The target was a bacterial BRO family protein, possibly a single domain of it. The site lay where its N-terminal loop meets a neighboring helical surface, and the binder was a nanobody.

Target sequence: REFWSARELQPLLGYTEWRKFCDAITRAKASGRNAGHEMSRHIVGAAKVVDLGSGAQRSVEDHHLSRLACYLIAMNGDPRKTEVAEAQTYFA

Starting nanobody: QVQLQESGGGLVQAGGSLRLSCTASGRTFGILLSGWFRQAPGKDREFVAAIRRYDGSTDNAGSVKGRFTISRDNAKNTVYLQMNSLKPEDTAVYYCAARVLSSPSFRSGFDYWGQGTQVTVSS

Folding the sequences together gives this model.
């Protein structure tokens, strides 16, 4: 099944802060619900395991995003960012 | 639609070095993972190395670890494979590959493939 990791999508859309990217995800969820979509199918809670470099690992918050979710997130991005404009075209 | 073009293949003596390049064109925004595979005559295609766009992390097959280095230049949409200490068993067609979907794997799910470039390592 097709999905994108929010952690992988964040830098592609030019977000340097996870919290700000999560705000965009929240706005996309609201937009999708208002348009009549079942957003629990499009934005799914997940975790990403990252290595800390010493052999230790940490689990960080992630989301698995459908194509629709990626599109809605891009539509809620800063339109002055080239990355956002490219994402809108890519996911449309 | 992504097009991948390899270059840099050729004939080299054992112990030598070669750098392969793979330039991506088309809808390159969505590339999340880039990699190299190789196929020797009569053998299955095998994973060589891959690099994540997100964080630059890499994975190398055990047979090339310490000898091959994958890297990328995002400004040029180009991925490199630096091959050092080449051996005759490295002789193969080397294929560039790209993935546009998320996955925890470095070694599977590649959506786009280049045409391949021949690397021949002589004794």
């Amino acid at each position: 099944r097709e999905f994108w990791s929010a952690r992988e999508l964040q830098p592609l859309l030019g977000y340097t802060e996870w919290r700000k990217f999560c705000d965009a995800i929240t706005r996309a969820k609201a937009s999708g619900r208002n348009a009549g979509h079942e957003m629990s199918r499009h934005i799914v809670g997940a975790a990403k395991v990252v290595d800390l470099g010493s052999g230790a690992q940490r689990s960080v918050e992630d989301h698995h995003l459908s194509r629709l979710a990626c599109y809605l997130i891009a539509m809620n991005g800063d339109p002055r960012k080239t990355e956002v404009a490219e994402a809108q075209t890519y996911f449309a | 639609q992504v097009q991948l073009q390899e270059s840099g293949g050729g004939l080299v003596q054992a112990g030598g070095s070669l750098r392969l390049s793979c330039t991506a064109s088309g809808r390159t925004f969505g590339i999340l993972l880039s990699g190299w595979f190789r196929q020797a005559p009569g053998k299955d295609r095998e994973f060589v190395a891959a690099i994540r766009r997100y964080d630059g992390s890499t994975d190398n097959a055990g047979s090339v670890k310490g000898r091959f280095t994958i890297s990328r230049d995002n400004a040029k949409n180009t991925v490199y494979l630096q091959m050092n200490s080449l051996k005759p068993e490295d002789t193969a067609v080397y294929y560039c590959a790209a993935r546009v979907l998320s996955s925890p794997s470095f070694r599977s799910g590649f959506d786009y493939w280049g045409q391949g470039t021949q690397v021949t390592v002589s004794s």

Residues are numbered sequentially along each chain, not by an antibody scheme. All structures were computed, and every verdict on binding is a prediction drawn from a modeled interface, not a measurement.

In the starting model, the binder's CDR1 residues Arg27 and Phe29 lay against target Tyr90. In CDR2, Arg52 formed a salt bridge with target Glu8, and Tyr54 packed beside it. CDR3 followed the target's N-terminal loop, where binder Ser102 made a backbone-to-backbone hydrogen bond with Phe3 and also hydrogen bonded to Ser5 and Glu8. Each trial was built on and compared with the parent, meaning the best design so far.

Trial 1 combined G30L in CDR1 with S103P in CDR3 and was predicted to be strongly deleterious. Binder Gly30 had grazed target Tyr90, and the leucine only grazed Leu12. Pro103 did pack on target Glu2 and Trp4, where the serine had merely brushed Glu8. However, the pose shifted: binder Arg99 replaced Arg52 as the partner of Glu8, Arg27 lost its hydrogen bond to Tyr90, and Phe29 left Leu12. The gains apparently did not cover the losses.

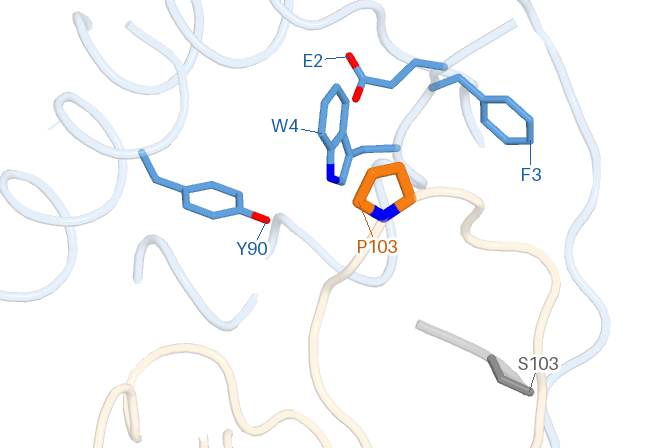
S103P near target Glu2, Phe3 and Trp4, with the old binder laid onto the new pose; in close-ups the old side chain is gray, the new one orange and target residues blue. The close-ups each come from a single predicted structure, whose polar contacts are dashed; the discussion ignores those that don't recur across predictions.

Trial 2, S103P with P104V, was also predicted to be strongly deleterious. Neither binder position had offered much contact in the parent, yet the variant had no reliable pose. Proline restricts the backbone, so moving it one place along may have altered the shape of CDR3.

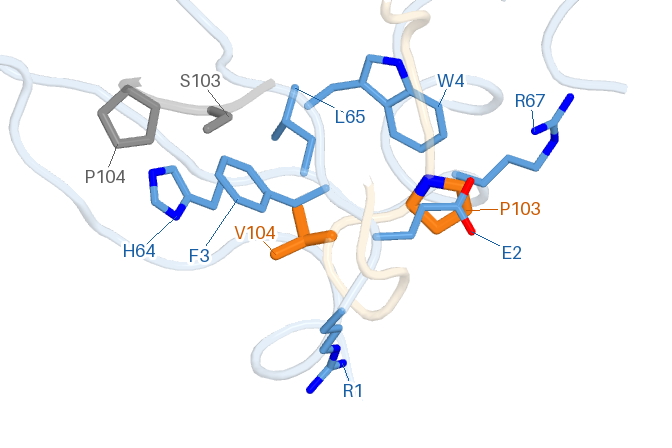
S103P and P104V laid onto the parent's pose, near target Glu2, Phe3, Trp4 and His64.

In trial 3, S102Q and P104V together were predicted to be highly deleterious, and again the binder could not be placed with confidence. Ser102 had fitted closely against target Phe3, Trp4 and Ser5, and a longer glutamine may not have suited that spot, although the two substitutions were not separated.

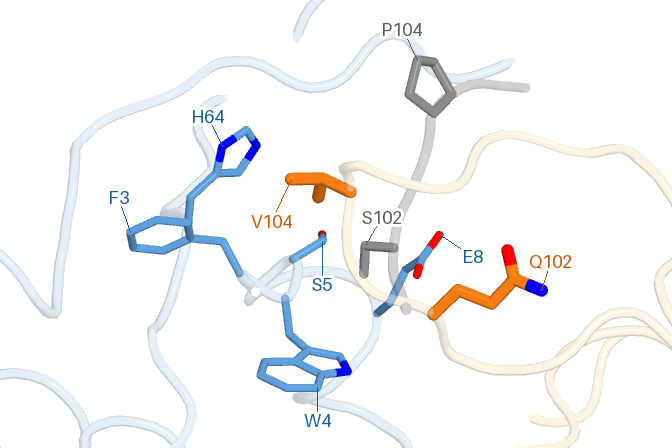
S102Q and P104V with target Phe3, Trp4, Ser5 and Glu8.

Trial 4 made S102Q, S103P and P104V at once and was predicted to be deleterious, though less severely. The pose shifted, and CDR3 slid along the target. Gln102 only skimmed Trp4 and Glu8, Pro103 packed on Glu2 and Trp4, and Val104 took over the backbone hydrogen bond to Phe3 while packing on Phe3, Trp4, Ser5 and His64. Valine has the backbone NH that proline lacks, which may have helped. Glu8 again swapped binder Arg52 for Arg99, and Arg27 lost its hold on target Tyr90.

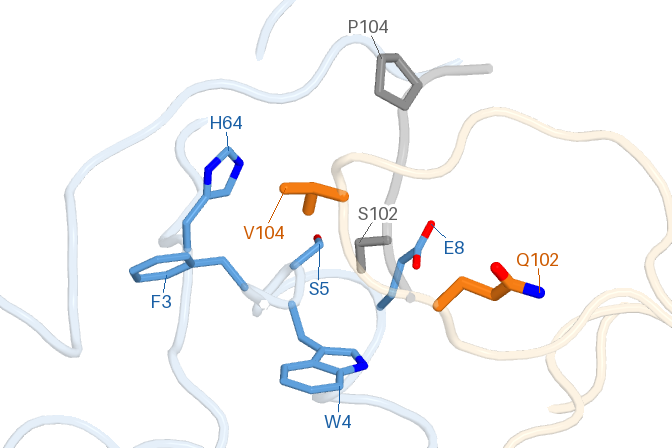
S102Q and P104V beside target Phe3, Trp4, Ser5, Glu8 and His64.

For trial 5, S102Q plus S103P, the prediction was strongly deleterious. No dependable pose emerged to replace the contacts of binder Ser102. The only difference from trial 4 was that Pro104 remained, suggesting that the valine had helped CDR3 settle in its new position.

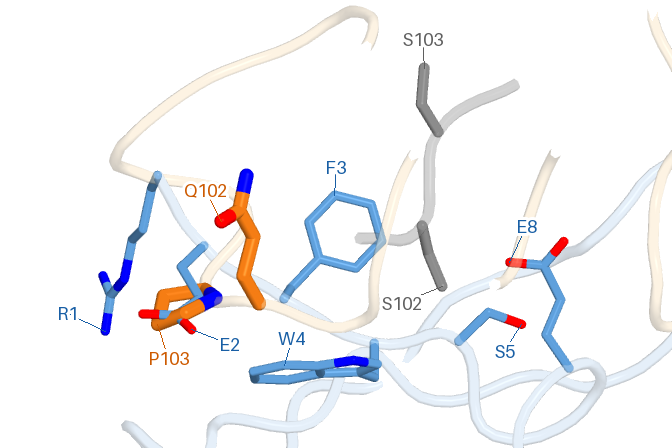
S102Q and S103P laid onto the parent's pose, near target Phe3, Trp4, Ser5 and Glu8.

Trial 6 brought together G30L, S34T and P104V and was predicted to be severely deleterious. These binder positions had made little or no contact in the parent, and the variant's placement was uncertain, so the contacts offered no explanation.

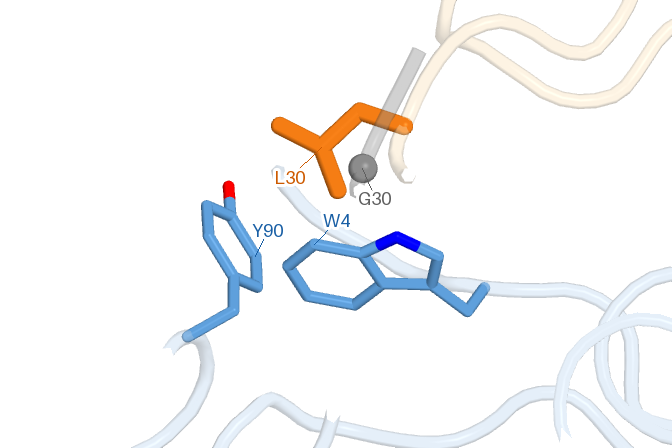
G30L with target Trp4 and Tyr90.

R52K, S102Q and S103P, in trial 7, were predicted to be strongly deleterious, with no trustworthy pose. Lysine kept the charge that binder Arg52 had presented to target Glu8. Since the other two substitutions had already fared this way in trial 5, little could be learned about the lysine.

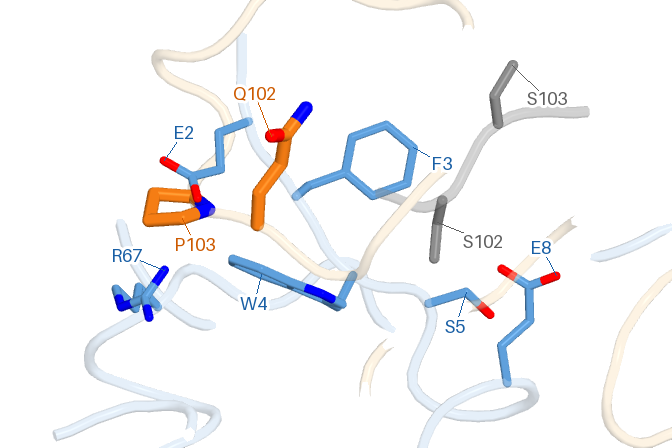
S102Q and S103P laid onto the parent's pose, near target Glu2, Phe3, Trp4 and Glu8.

Trial 8 paired G30L with S57I in CDR2, and this too was predicted to be highly deleterious. Binder Ser57 had no consistent target contact and Gly30 very little. The model settled on no clear pose, leaving the cause open.

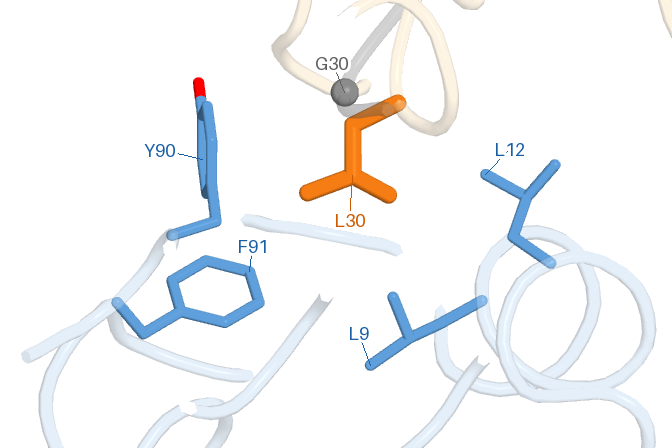
G30L with target Leu9, Leu12, Tyr90 and Phe91.

In trial 9, Y54H with P104V was predicted to be strongly deleterious. Binder Tyr54 had packed on target Arg7, Glu8, Pro11 and Lys48, whereas histidine kept only Pro11. Val104 found no stable contact here, although binder Leu32 gained packing on Glu8. The smaller, more polar ring probably covered this surface less well.

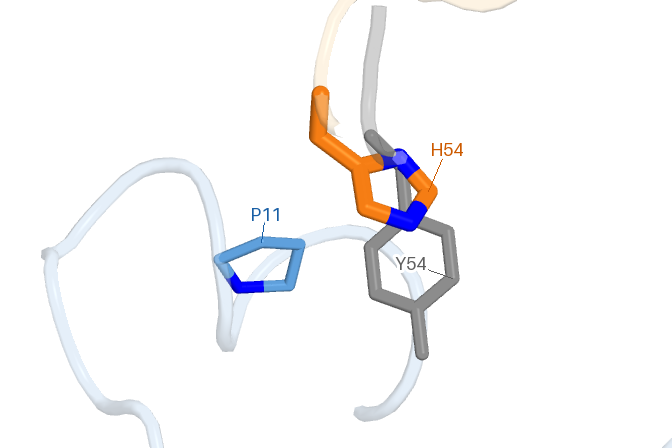
Y54H beside target Pro11, with the old binder laid onto the new pose.

Trial 10 introduced G30S, Y54I and V100I, a set predicted to be severely deleterious. The parent's Tyr54 packing and the backbone hydrogen bond from Val100 to target Trp4 gave way to an unresolved pose. Losing the broad aromatic ring was a plausible contributor, but it was not tested alone.

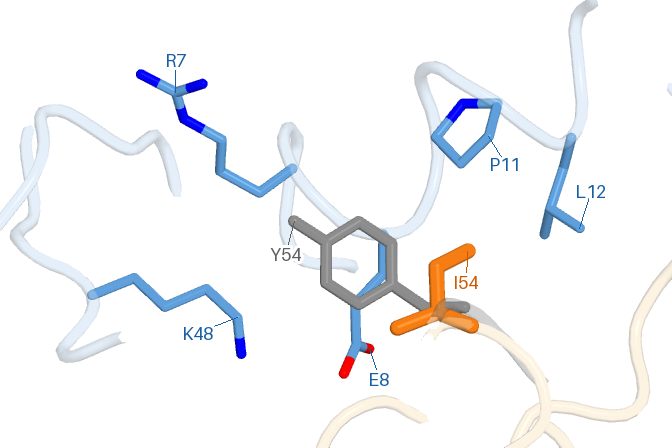
Y54I with target Arg7, Glu8, Pro11, Leu12 and Lys48.

Trial 11 combined G30L, S103P and P104V and was predicted to be beneficial. The pose shifted, with CDR3 arranged as in trial 4: Pro103 lay on target Glu2 and Trp4, and Val104 hydrogen bonded to the Phe3 backbone while packing on Phe3, Trp4, Ser5 and His64. This time Leu30 also packed on target Tyr90, which glycine had hardly reached. Binder Leu32 gained Glu8, and Tyr54 gained Leu12 and Glu83. The price included the Arg52 salt bridge, the Arg27 hydrogen bond and binder Arg53's packing on Leu12.

The substitutions appeared to depend on one another, since leaving out P104V (trial 1) or G30L (trial 2) had been strongly deleterious in the predictions. A reasonable reading is that the shifted pose needed nonpolar support at both the target's loop and Tyr90. All three were carried forward in the new parent.

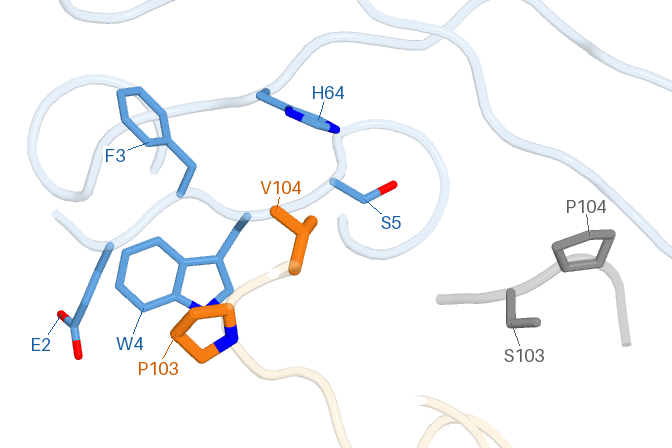
S103P and P104V against target Glu2, Phe3, Trp4, Ser5 and His64, with the old binder laid onto the new pose.

Trial 12, Y54R with D59E, was predicted to be strongly deleterious. Binder Tyr54 had covered target Pro11, Leu12 and Glu83, but arginine retained only Pro11 and put a positive charge near target Arg7. Glu59 lost the aspartate's faint contact with target Gly53. Binder Arg53 regained Leu12 as Phe29 left it. Reduced packing and charge repulsion at position 54 seemed the likeliest causes.

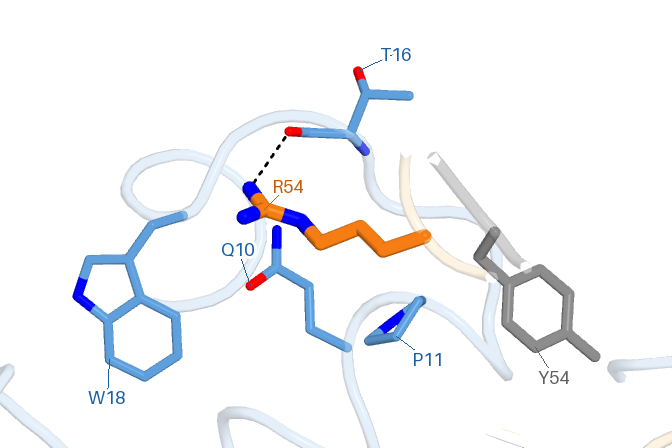
Y54R near target Gln10, Pro11, Thr16 and Trp18, with the old binder laid onto the new pose.

D59E, L101F and S102N made up trial 13 and were predicted to be highly deleterious. Binder Leu101 had sat against target Trp4, Glu8, Leu12 and Phe91, and phenylalanine kept these and added Leu9. Asn102 was as peripheral as the serine, and Glu59 made no lasting contact. Elsewhere, binder Phe29 and Tyr54 both lost Leu12, and Tyr54 lost Glu83. The bulkier ring may have displaced its neighbors, though D59E, shared with trial 12, could not be excluded.

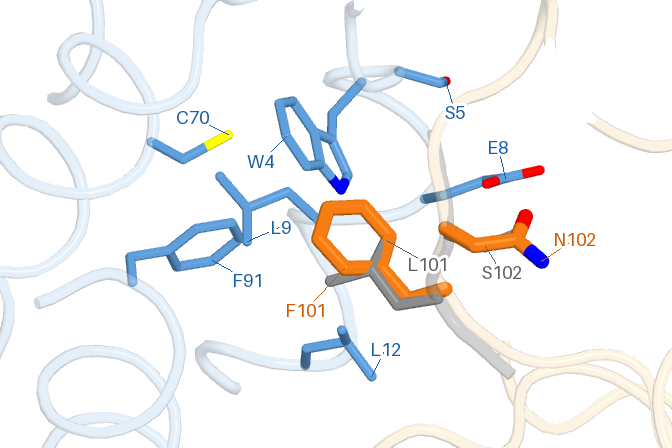
L101F and S102N with target Trp4, Glu8, Leu9, Leu12 and Phe91.

In trial 14, S34T and F106E were predicted to be beneficial, and both passed into the new parent. The contacts did not explain this. Binder position 34 stayed clear of the target, while position 106 went from no steady contact to placing a negative charge near target Glu2, normally an unfavorable arrangement. An effect on the binder's own loops was possible, but neither substitution could be credited alone.

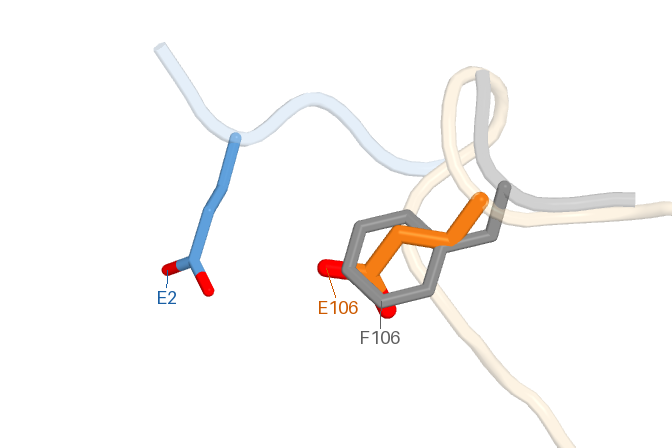
F106E near target Glu2.

Trial 15 made P103V and the reversion E106F, and was predicted to be strongly deleterious. Val103 packed on target Glu2 and Trp4 as proline had, and the like-charge pairing at 106 disappeared, but binder Tyr54 lost target Glu83. Such modest changes hardly accounted for the drop. Proline's rigidity may have mattered, as may the glutamate.

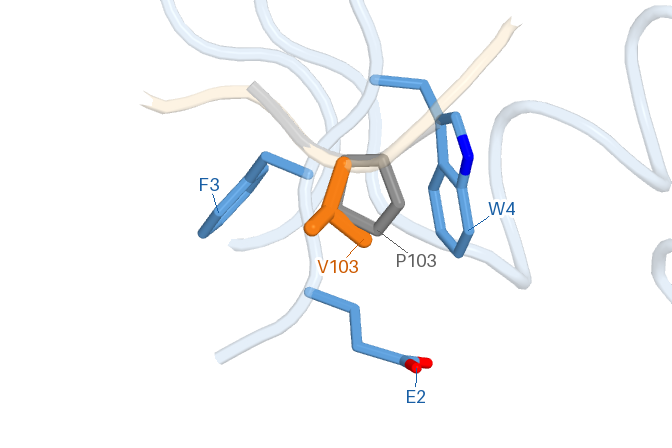
P103V with target Glu2, Phe3 and Trp4.

Trial 16 tested R99Y, V104S and R107L, which were predicted to be deleterious. Binder Arg99 and Arg107 had both formed salt bridges with target Glu8. Tyr99 offered a hydrogen bond and packing instead, while Leu107 no longer engaged the target. Ser104 preserved the backbone bond and packing with Phe3 but lost Trp4, Ser5 and His64. Lost charge pairing and thinner packing could each have contributed, and relieving the like-charge contacts of binder positions 106 and 107 did not compensate.

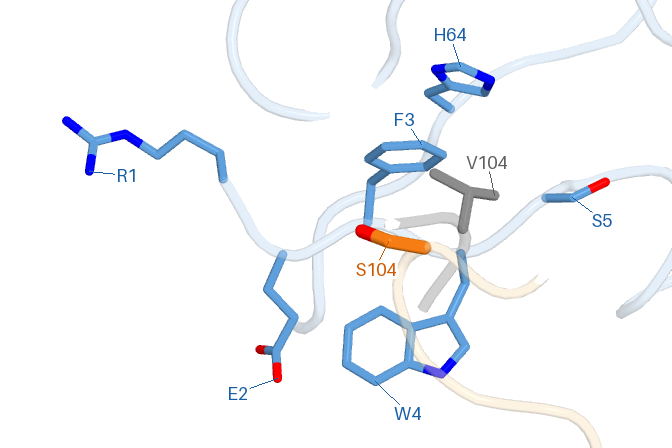
V104S with target Phe3, Trp4, Ser5 and His64.

The trial 17 substitutions, L33A, S102Q and S108G, were predicted to be neutral, and the parent was kept. Ala33 just reached target Leu52, Gln102 brushed Glu8 as well as Trp4, and position 108 stayed out of contact. Binder Arg107 lost its Glu8 salt bridge, but the like-charge contacts with target Glu2 and Lys48 also vanished, perhaps offsetting that.

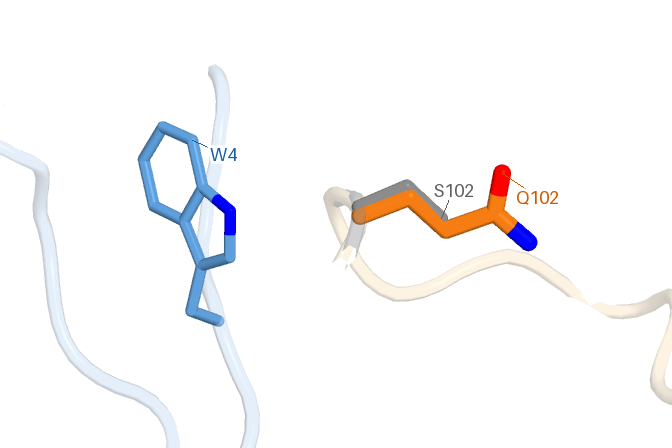
S102Q beside target Trp4.

Trial 18, R52K with S102Q, was likewise predicted to be neutral and was not carried forward. Binder position 52 had no steady contact with either side chain, and Gln102 only skimmed target Trp4 and Glu8. Both positions had been central in the starting pose, and they probably tolerated change now because other residues had taken over their roles.

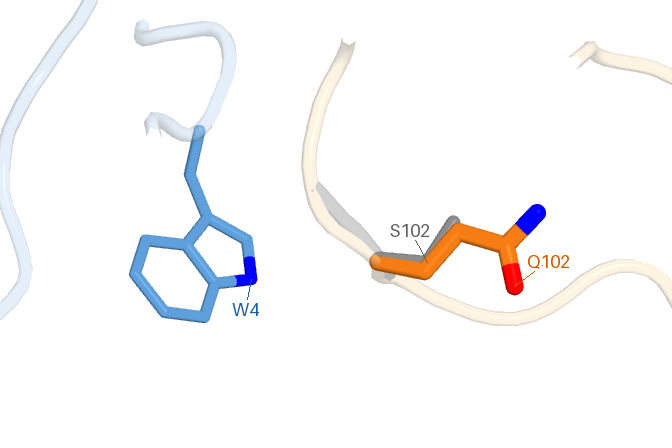
S102Q with target Trp4.

The best design overall was that of trial 14, carrying G30L, S34T, S103P, P104V and F106E. It had a confidently modeled interface and was predicted to be a large improvement on the start.

Final nanobody: QVQLQESGGGLVQAGGSLRLSCTASGRTFLILLTGWFRQAPGKDREFVAAIRRYDGSTDNAGSVKGRFTISRDNAKNTVYLQMNSLKPEDTAVYYCAARVLSPVSERSGFDYWGQGTQVTVSS

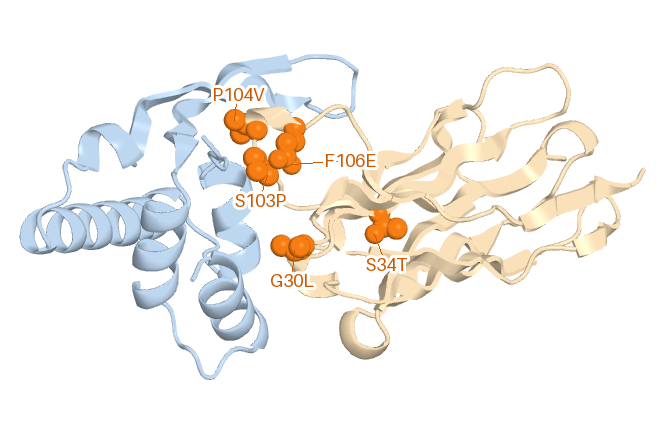
The final complex, with the target pale blue, the binder pale orange and side chains that differ from the start as orange spheres.

For this target, the predictions favored a CDR3 that hydrogen bonds to the Phe3 backbone and covers Trp4, using a rigid proline at binder position 103 and a compact nonpolar valine at 104. They favored these together with Leu30, which joined binder Arg27 and Phe29 on target Tyr90. Binder Leu101 covered the hydrophobic patch of target Trp4, Leu9, Leu12 and Phe91, and Tyr54 supplied a broad ring over Pro11, Leu12 and Glu83. Target Glu8 was met by positive charge from binder Arg99 and Arg107, although the latter's salt bridge could be lost in a neutral variant. Thr34 and Glu106 were favored as a pair, for unclear reasons.

The changes to avoid, all seen only in combinations, were histidine, isoleucine or arginine at binder position 54, a bulkier ring at 101, valine at 103, and stripping the arginines facing Glu8 while shrinking 104. Positions 52 and 102 tolerated the lysine and glutamine tried in the final pose. Above all, the predictions favored making the changes at 30, 103 and 104 together, because every partial set tried on the starting design fared worse than leaving it alone.